The starting design was a 113-residue nanobody set against a universal stress protein from Methylocystis. All structures here were computed, and every binding effect was judged in silico rather than measured. Numbering runs sequentially along each chain, not by an antibody scheme.

Target: MLGKILLPVDLTQPEMTKLAIDQAKELASAFNCDFRLVNVQSLIPISFFDYVPQDFDSRIRQGLEEEIAAIAQEIGCGPDRISTKVLFGPVYHKLLEEAETWGADLILLCSHKPGMDRFLIGSTADAIVQHAKCSVWVVRAAR

Starting nanobody: DVQLVESGGGLVQPGGSLRLSCAASESISSFKFMAWYRQGPGEQRELVAVIFDDGDAYYADSVKGRFTISRDNAKNMVYLLMSNLRPEDTAVYYCNRFNRAPWGQGTQVTVSS

Structure prediction before any mutation:
């Protein structure tokens, strides 16, 4: 049952983000489902700070969450059907962990830039498909 | 999409100074933060400095005390003042909205003895 949909958002890939939002619009109009948009950032490299100021991570997290929330509004469903989260760490590990913790029924992935090798799936998407405990949809750019 | 154009790089001797500029195609006043990154030969792009919308700035330890990031919202500009430059600061420098596509072409800084 499509009740809870985890929607990874990669801010380095705006075309994939648009594809994910467009697909979420279709799902929101067809099903009574909730979305969680998740952005996973790499950990702040140790070479940036020897000692991380306590408020730096929280300020970055909050700012990114505001940007993700603005993207989430494009889905066009009510705000009580959408949540956002910024996580720090290895991408597929954090996505799988969040899917399980939140109780996602589906992980909706966008795996490739237009023009990439059409038979390859990205290493992150491959790991998610292999290890997810819920259904996974891999959305590809139209040809 | 916001286009970002970096300039101000060049060849400089160790101990020298440069001021990098970043011109944005849209107003930056609503951006929560702006950053400078750099990429040395054969290396991954690394974060150098972040400036928040309230003017607070954070720096990589390798550049703290030598580099100053600033923003001018009225001119849609972000700056990186680099002083006491070292050969290890040689890189292509990019400004960005915190690891976000699209990236500009960057500006080359070369510090040679």
């Amino acid at each position: 049952m499509l009740g809870k949909i985890l929607l990874p958002v990669d801010l380095t890939q705006p075309e994939m983000t648009k594809l994910a939002i467009d697909q979420a619009k279709e799902l929101a109009s067809a099903f009574n489902c909730d979305f969680r948009l998740v952005n996973v950032q790499s950990l702040i490299p140790i070479s940036f700070f020897d000692y991380v100021p306590q408020d730096f991570d929280s300020r970055i997290r909050q700012g990114l969450e505001e940007e993700i929330a603005a993207i989430a509004q494009e889905i066009g469903c009510g705000p009580d059907r959408i949540s956002t989260k910024v996580l720090f760490g290895p991408v597929y590990h954090k996505l799988l962990e969040e899917a399980e913790t939140w109780g996602a029924d589906l992980i909706l992935l966008c795996s490739h830039k237009p023009g990439m090798d059409r038979f390859l799936i990205g290493s992150t998407a491959d790991a998610i498909v292999q290890h997810a405990k819920c259904s996974v949809w891999v959305v590809r750019a139209a040809r | 999409d916001v286009q970002l154009v970096e300039s101000g790089g060049g060849l400089v001797q160790p101990g020298g100074s440069l001021r990098l500029s970043c011109a944005a195609s849209e107003s930056i006043s609503s951006f929560k933060f702006m950053a400078w990154y750099r990429q040395g030969p054969g290396e991954q792009r690394e974060l150098v400095a972040v400036i928040f919308d309230d003017g607070d700035a954070y720096y990589a330890d390798s550049v703290k005390g030598r580099f100053t990031i600033s923003r001018d919202n009225a001119k849609n500009m972000v700056y990186l003042l680099m002083s006491n430059l070292r050969p290890e600061d040689t890189a292509v420098y990019y400004c960005n909205r915190f690891n976000r596509a699209p990236w500009g072409q960057g500006t080359q800084v070369t510090v040679s003895s």

The binder's F33, V50, F52, Y58 and F98 covered a largely hydrophobic target surface that included I44, F56, I60 and L64. Around it, binder D54 and D56 paired with target R59, K32 with target E66, and R97 and R100 with target E67. Framework residues lay against the target's F48. This design was the first reference, the best so far against which each round was compared.

Round 1 changed Y to R at position 58, in CDR2, where the tyrosine had packed on target F49, P53 and F56 and hydrogen-bonded to D55. The prediction was a setback. No reliable pose emerged, perhaps because a positive charge was unwelcome near the target's R59.

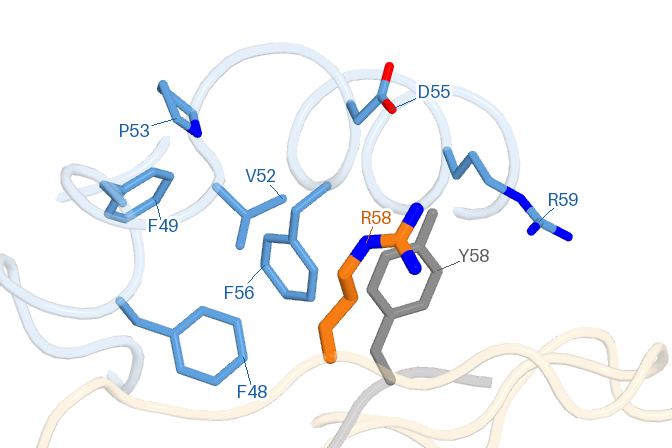
Y to R at position 58 near target F49, P53, D55 and F56, with the old side chain gray, the new one orange and target residues blue. Dashes in these pictures mark polar contacts in a single prediction; the discussion ignores those that don't recur across predictions.

Round 2 changed Y to F at position 59, a CDR2 residue that only grazed target F48 and F49. Predicted affinity stayed about flat, and the mutation was not kept. The phenylalanine made the same faint contact, suggesting the hydroxyl mattered little, though binder R100 gained packing on target L11.

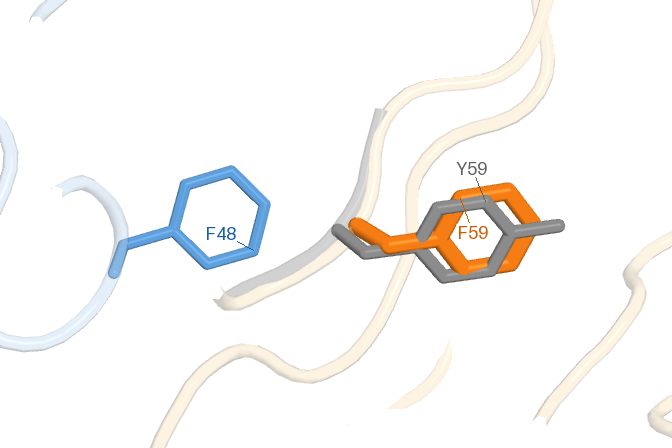
Y to F at position 59, beside target F48.

Round 3 changed F to V at position 33, in CDR1, whose ring had rested on target I60, G63 and L64. Modelled binding was greatly diminished, with no dependable pose. Short, branched valine probably could not reach the helix surface exposed at the target's glycine.

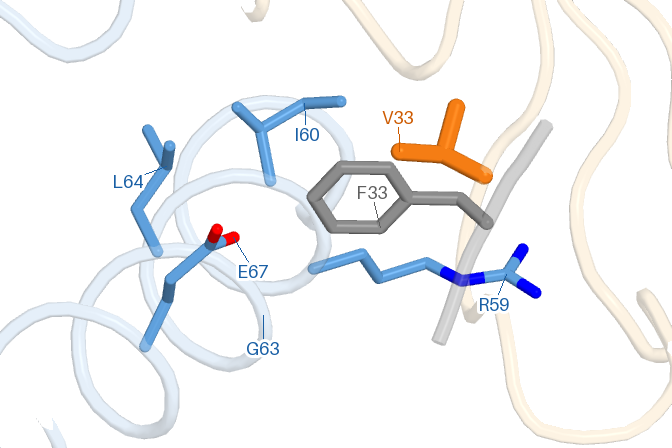
F to V at position 33, facing target I60, G63 and L64.

Round 4 changed Y to N at position 58, replacing the ring that met target F49, P53, D55 and F56. Binding was expected to be poorer. Asparagine kept only F56, and binder D61 lost its hydrogen bonds to the target backbone. New contacts from binder F98 and N99 to target Q41 apparently did not make up for the shorter reach.

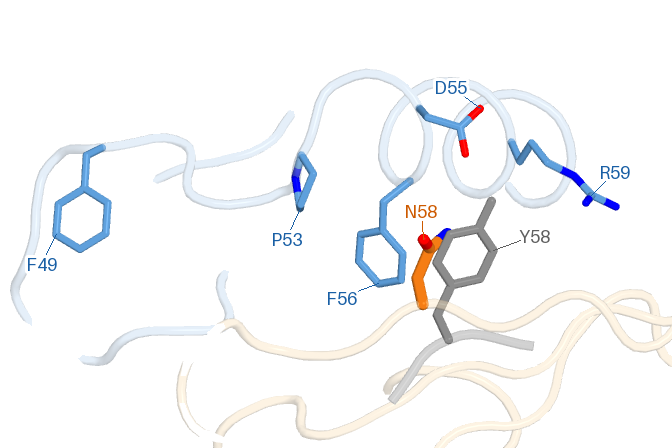
Y to N at position 58, with target F49, P53, D55 and F56.

Round 5 changed F to Y at position 52, in CDR2, which had packed on target F56, R59 and I60. The variant was predicted to be a far weaker binder and could not be placed with confidence. The added hydroxyl may have found neither room nor a polar partner.

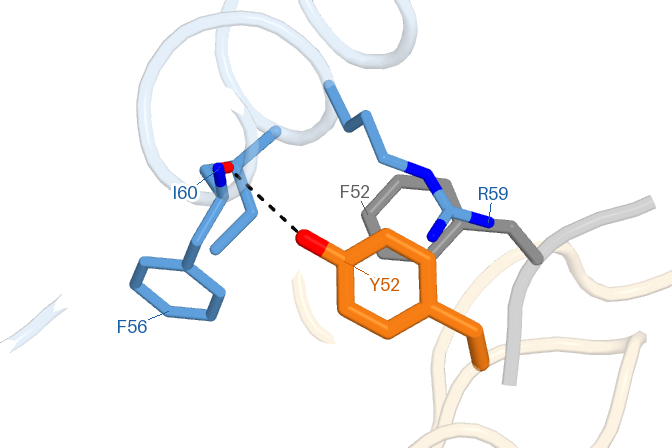
F to Y at position 52, against target F56, R59 and I60.

Round 6 changed F to M at position 98, the CDR3 residue lying on target I44, I60 and L64. Computed binding was worse than the reference's. Methionine held I44 and I60 but lost L64, so the broad ring seemed better suited to spanning this patch.

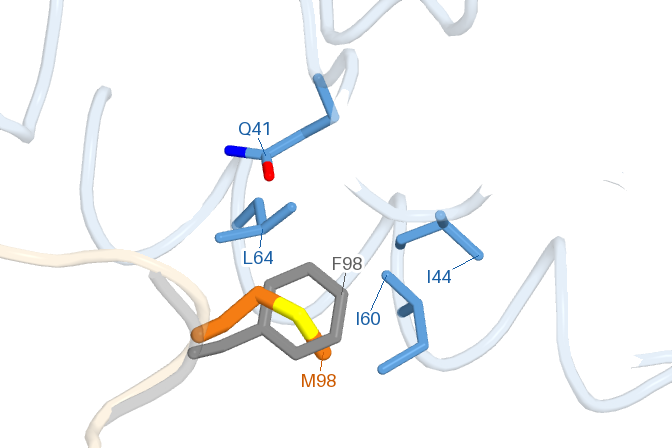
F to M at position 98, among target I44, I60 and L64.

Round 7 changed F to L at position 52, Y to E at position 58 and A to G at position 101. The phenylalanine had touched target F56, R59 and I60, the tyrosine F49, P53, D55 and F56, and the CDR3 alanine T12 and P14. The set was a predicted improvement and became the reference.

Binder L52 kept target F56 and R59, E58 lay along target F48, V52, P53 and F56, and G101 formed a backbone hydrogen bond with target L11. The framework traded some contacts with target F48 for L43, which met binder Y37 and the backbone of L47, while binder F33 lost target L64. Smaller side chains may have let the nanobody settle differently, but no single mutation could be credited.

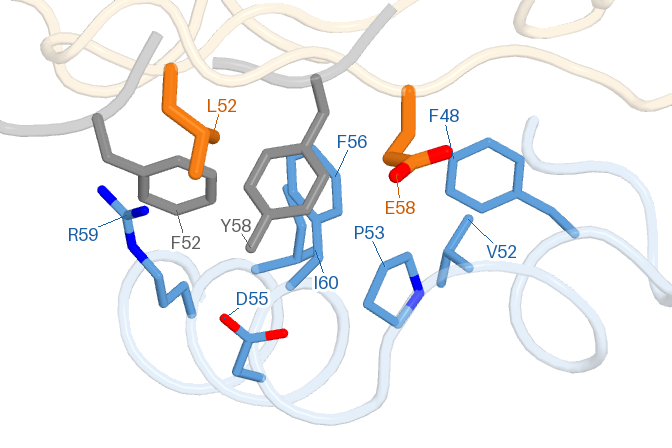
Y to E at position 58 and F to L at position 52, with target F48, V52, P53, F56 and R59.

Round 8 changed D to S at position 53, in CDR2, which in the new reference formed a salt bridge with target R59. Predicted affinity was essentially level, and the aspartate stayed. Serine made no lasting contact; neighbouring binder D54 may have been enough to satisfy the arginine.

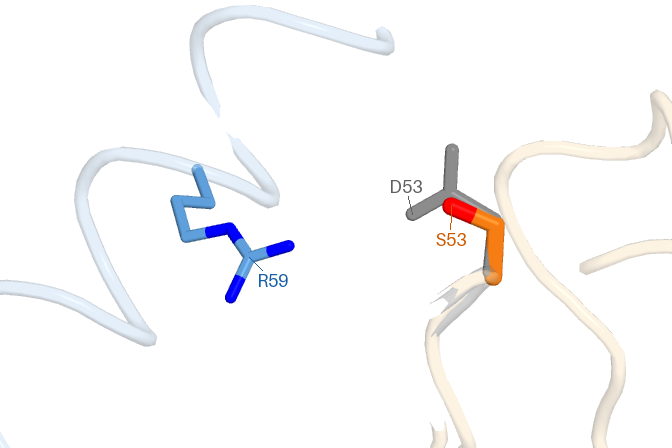
D to S at position 53, near target R59.

Round 9 changed F to M at position 33, whose ring now sat on target I60 and G63. Modelled binding was enhanced, and this became the reference. Methionine kept the same partners, and binder N99 gained a hydrogen bond to target Q41. A flexible chain with more reach than valine may have fitted the helix more closely than the ring.

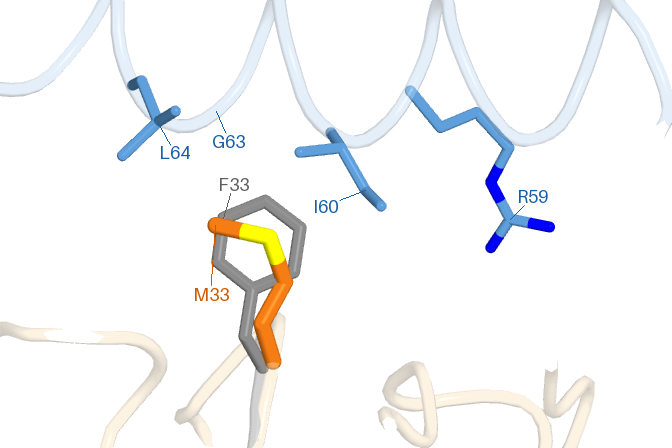
F to M at position 33, with target I60, G63 and L64.

Round 10 changed D to F at position 54, another CDR2 salt-bridge partner of target R59. Binding was expected to be poorer. The ring merely brushed the arginine, apparently giving up a charge pair for little packing.

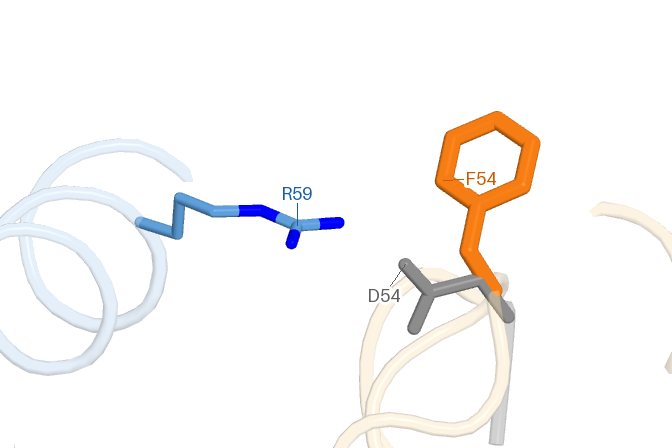
D to F at position 54, beside target R59.

Round 11 changed G to E at position 101, where the backbone had hydrogen-bonded to target L11. This variant was a far weaker binder in the model, without a trustworthy pose. A side chain probably obstructed the close approach of the two backbones.

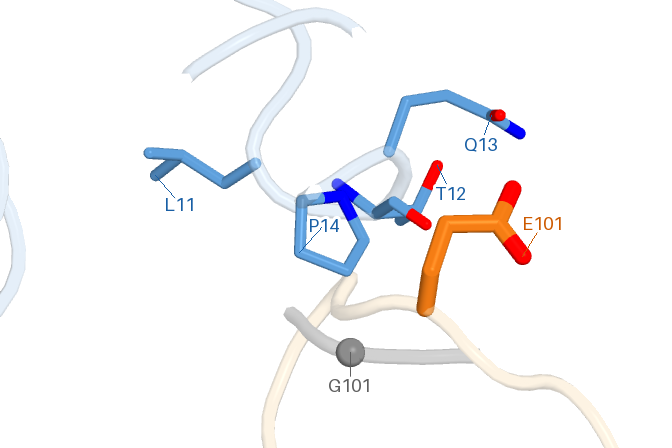
G to E at position 101, laid onto the earlier pose beside target L11, T12 and P14.

Round 12 changed K to N at position 32, in CDR1, which had formed a salt bridge with target E66. Computed binding was better, making this the reference. Asparagine only skimmed target G63 and E66, while binder R97 regained the salt bridge with target E67 seen at the start. Exposed ion pairs are often worth little, but the contacts did not fully explain the gain.

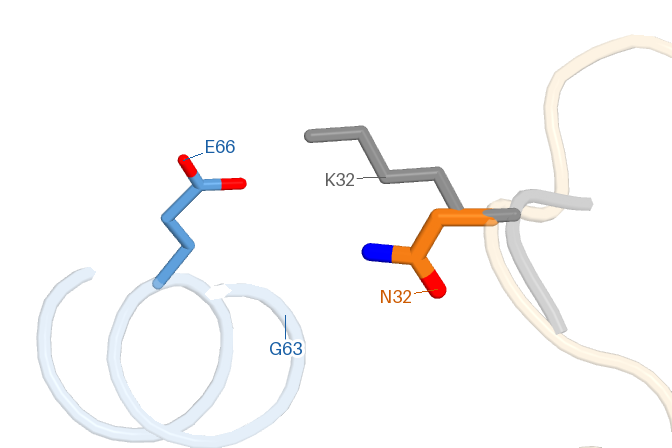
K to N at position 32, near target G63 and E66.

Round 13 changed E to P at position 58, G to R at position 101 and P to V at position 102. The glutamate had packed on target V52, P53 and F56, the glycine had bonded to L11, and the CDR3 proline had rested on P14. The prediction was a large setback.

The pose shifted. Binder P58 lay on target F49, P53 and F56, R101 formed salt bridges with target E67 and E74, and V102 had no stable partner. Binder M33 lost target G63 and L64, and Y37 lost target L43. The new charge pairs seemed a poor exchange for that packing, though the mutations' effects could not be separated.

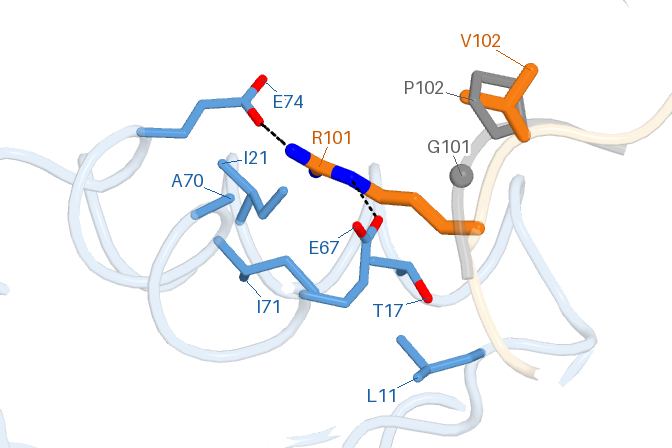
G to R at position 101 and P to V at position 102, with the old binder laid onto the new pose and target L11, E67, I71 and E74 drawn.

Round 14 changed V to N at position 50, E to L at position 58 and N to Q at position 99. The CDR2 valine had touched target F56, the glutamate V52, P53 and F56, and the CDR3 asparagine Q41. Predicted affinity fell sharply, and no convincing pose remained. A polar amide against target F56 was one plausible cause, but it was never tested alone.

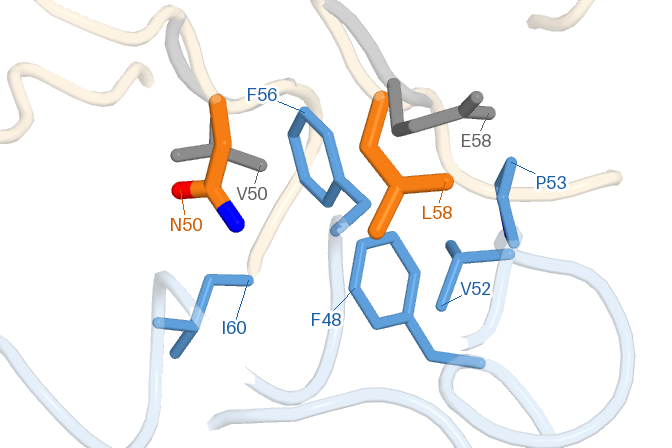
E to L at position 58 and V to N at position 50, laid onto the earlier pose with target V52, P53 and F56.

Round 15 changed G to K at position 101, the backbone partner of target L11. Modelled binding was severely diminished, with no reliable placement. Since glutamate had fared similarly, size looked a likelier cause than charge.

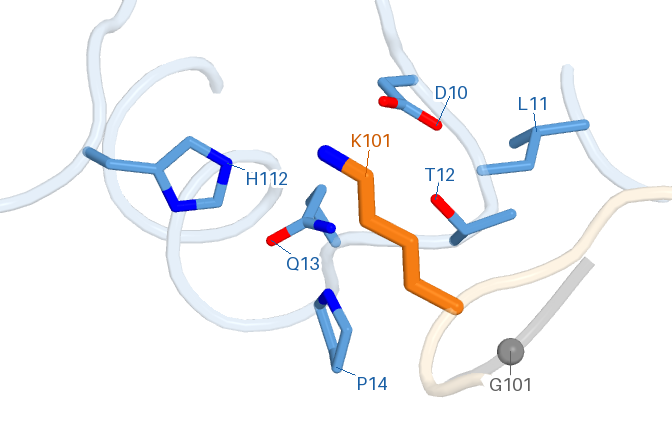
G to K at position 101, laid onto the earlier pose near target D10, L11 and T12.

Round 16 changed G to A at position 101, restoring the starting residue where glycine had bonded to target L11. Binding was expected to be far poorer. Alanine made only glancing contact with target L11 and T12, the backbone bond vanished, and binder Q44 lost target L43. The starting pose had accommodated alanine, but this arrangement seemed to need glycine's small size or backbone freedom.

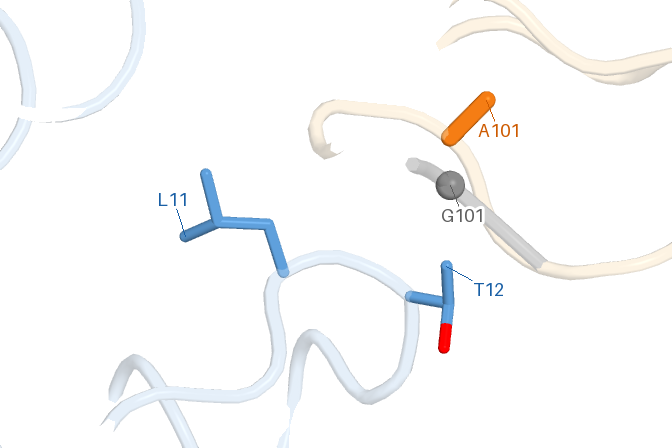
G to A at position 101, beside target L11 and T12.

Round 17 changed S to N at position 30, a CDR1 residue with no persistent target contact. The variant was about equal to the reference in predicted binding and was not kept. Asparagine likewise stayed clear of the target.

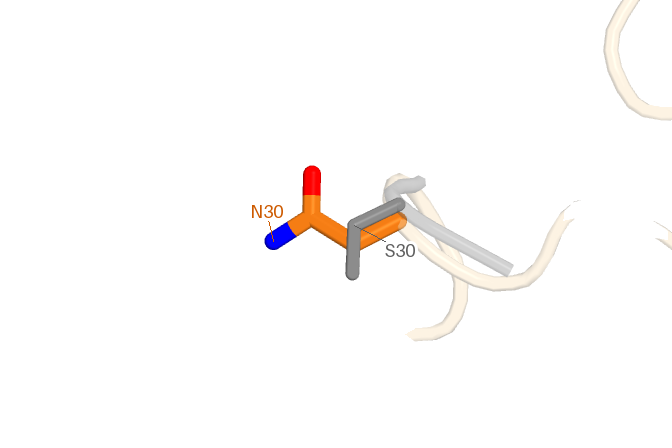
S to N at position 30, with no target residue close enough to draw.

The best design was the reference from round 12, carrying N32, M33, L52, E58 and G101. Its interface was modelled with confidence, and its predicted binding was far better than the start's.

Final nanobody: DVQLVESGGGLVQPGGSLRLSCAASESISSFNMMAWYRQGPGEQRELVAVILDDGDAEYADSVKGRFTISRDNAKNMVYLLMSNLRPEDTAVYYCNRFNRGPWGQGTQVTVSS

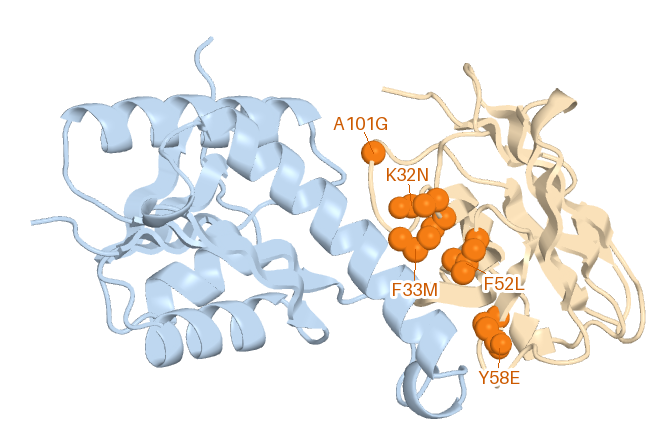
The final complex, with the target pale blue, the binder pale orange and the side chains that differ from the start as orange spheres.

The predictions favored a binder that covered the target's F56, I60 and L64 with well-fitted hydrophobic side chains: methionine at 33, phenylalanine at 98, and valine and leucine at 50 and 52, though those last two were not assessed singly. Glutamate at 58 lay along target V52 and P53, and the framework gathered around target L43. In this pose, glycine at 101 was strongly preferred, bonding to the backbone of target L11. At the rim, aspartate at 54 suited target R59 and arginines at 97 and 100 met target E67, while the salt bridges from binder positions 32 and 53 appeared dispensable.

The predictions argued against valine at 33, tyrosine at 52, phenylalanine at 54, arginine or asparagine at 58 and methionine at 98, and, once the backbone bond had formed, against every replacement tried for glycine at 101.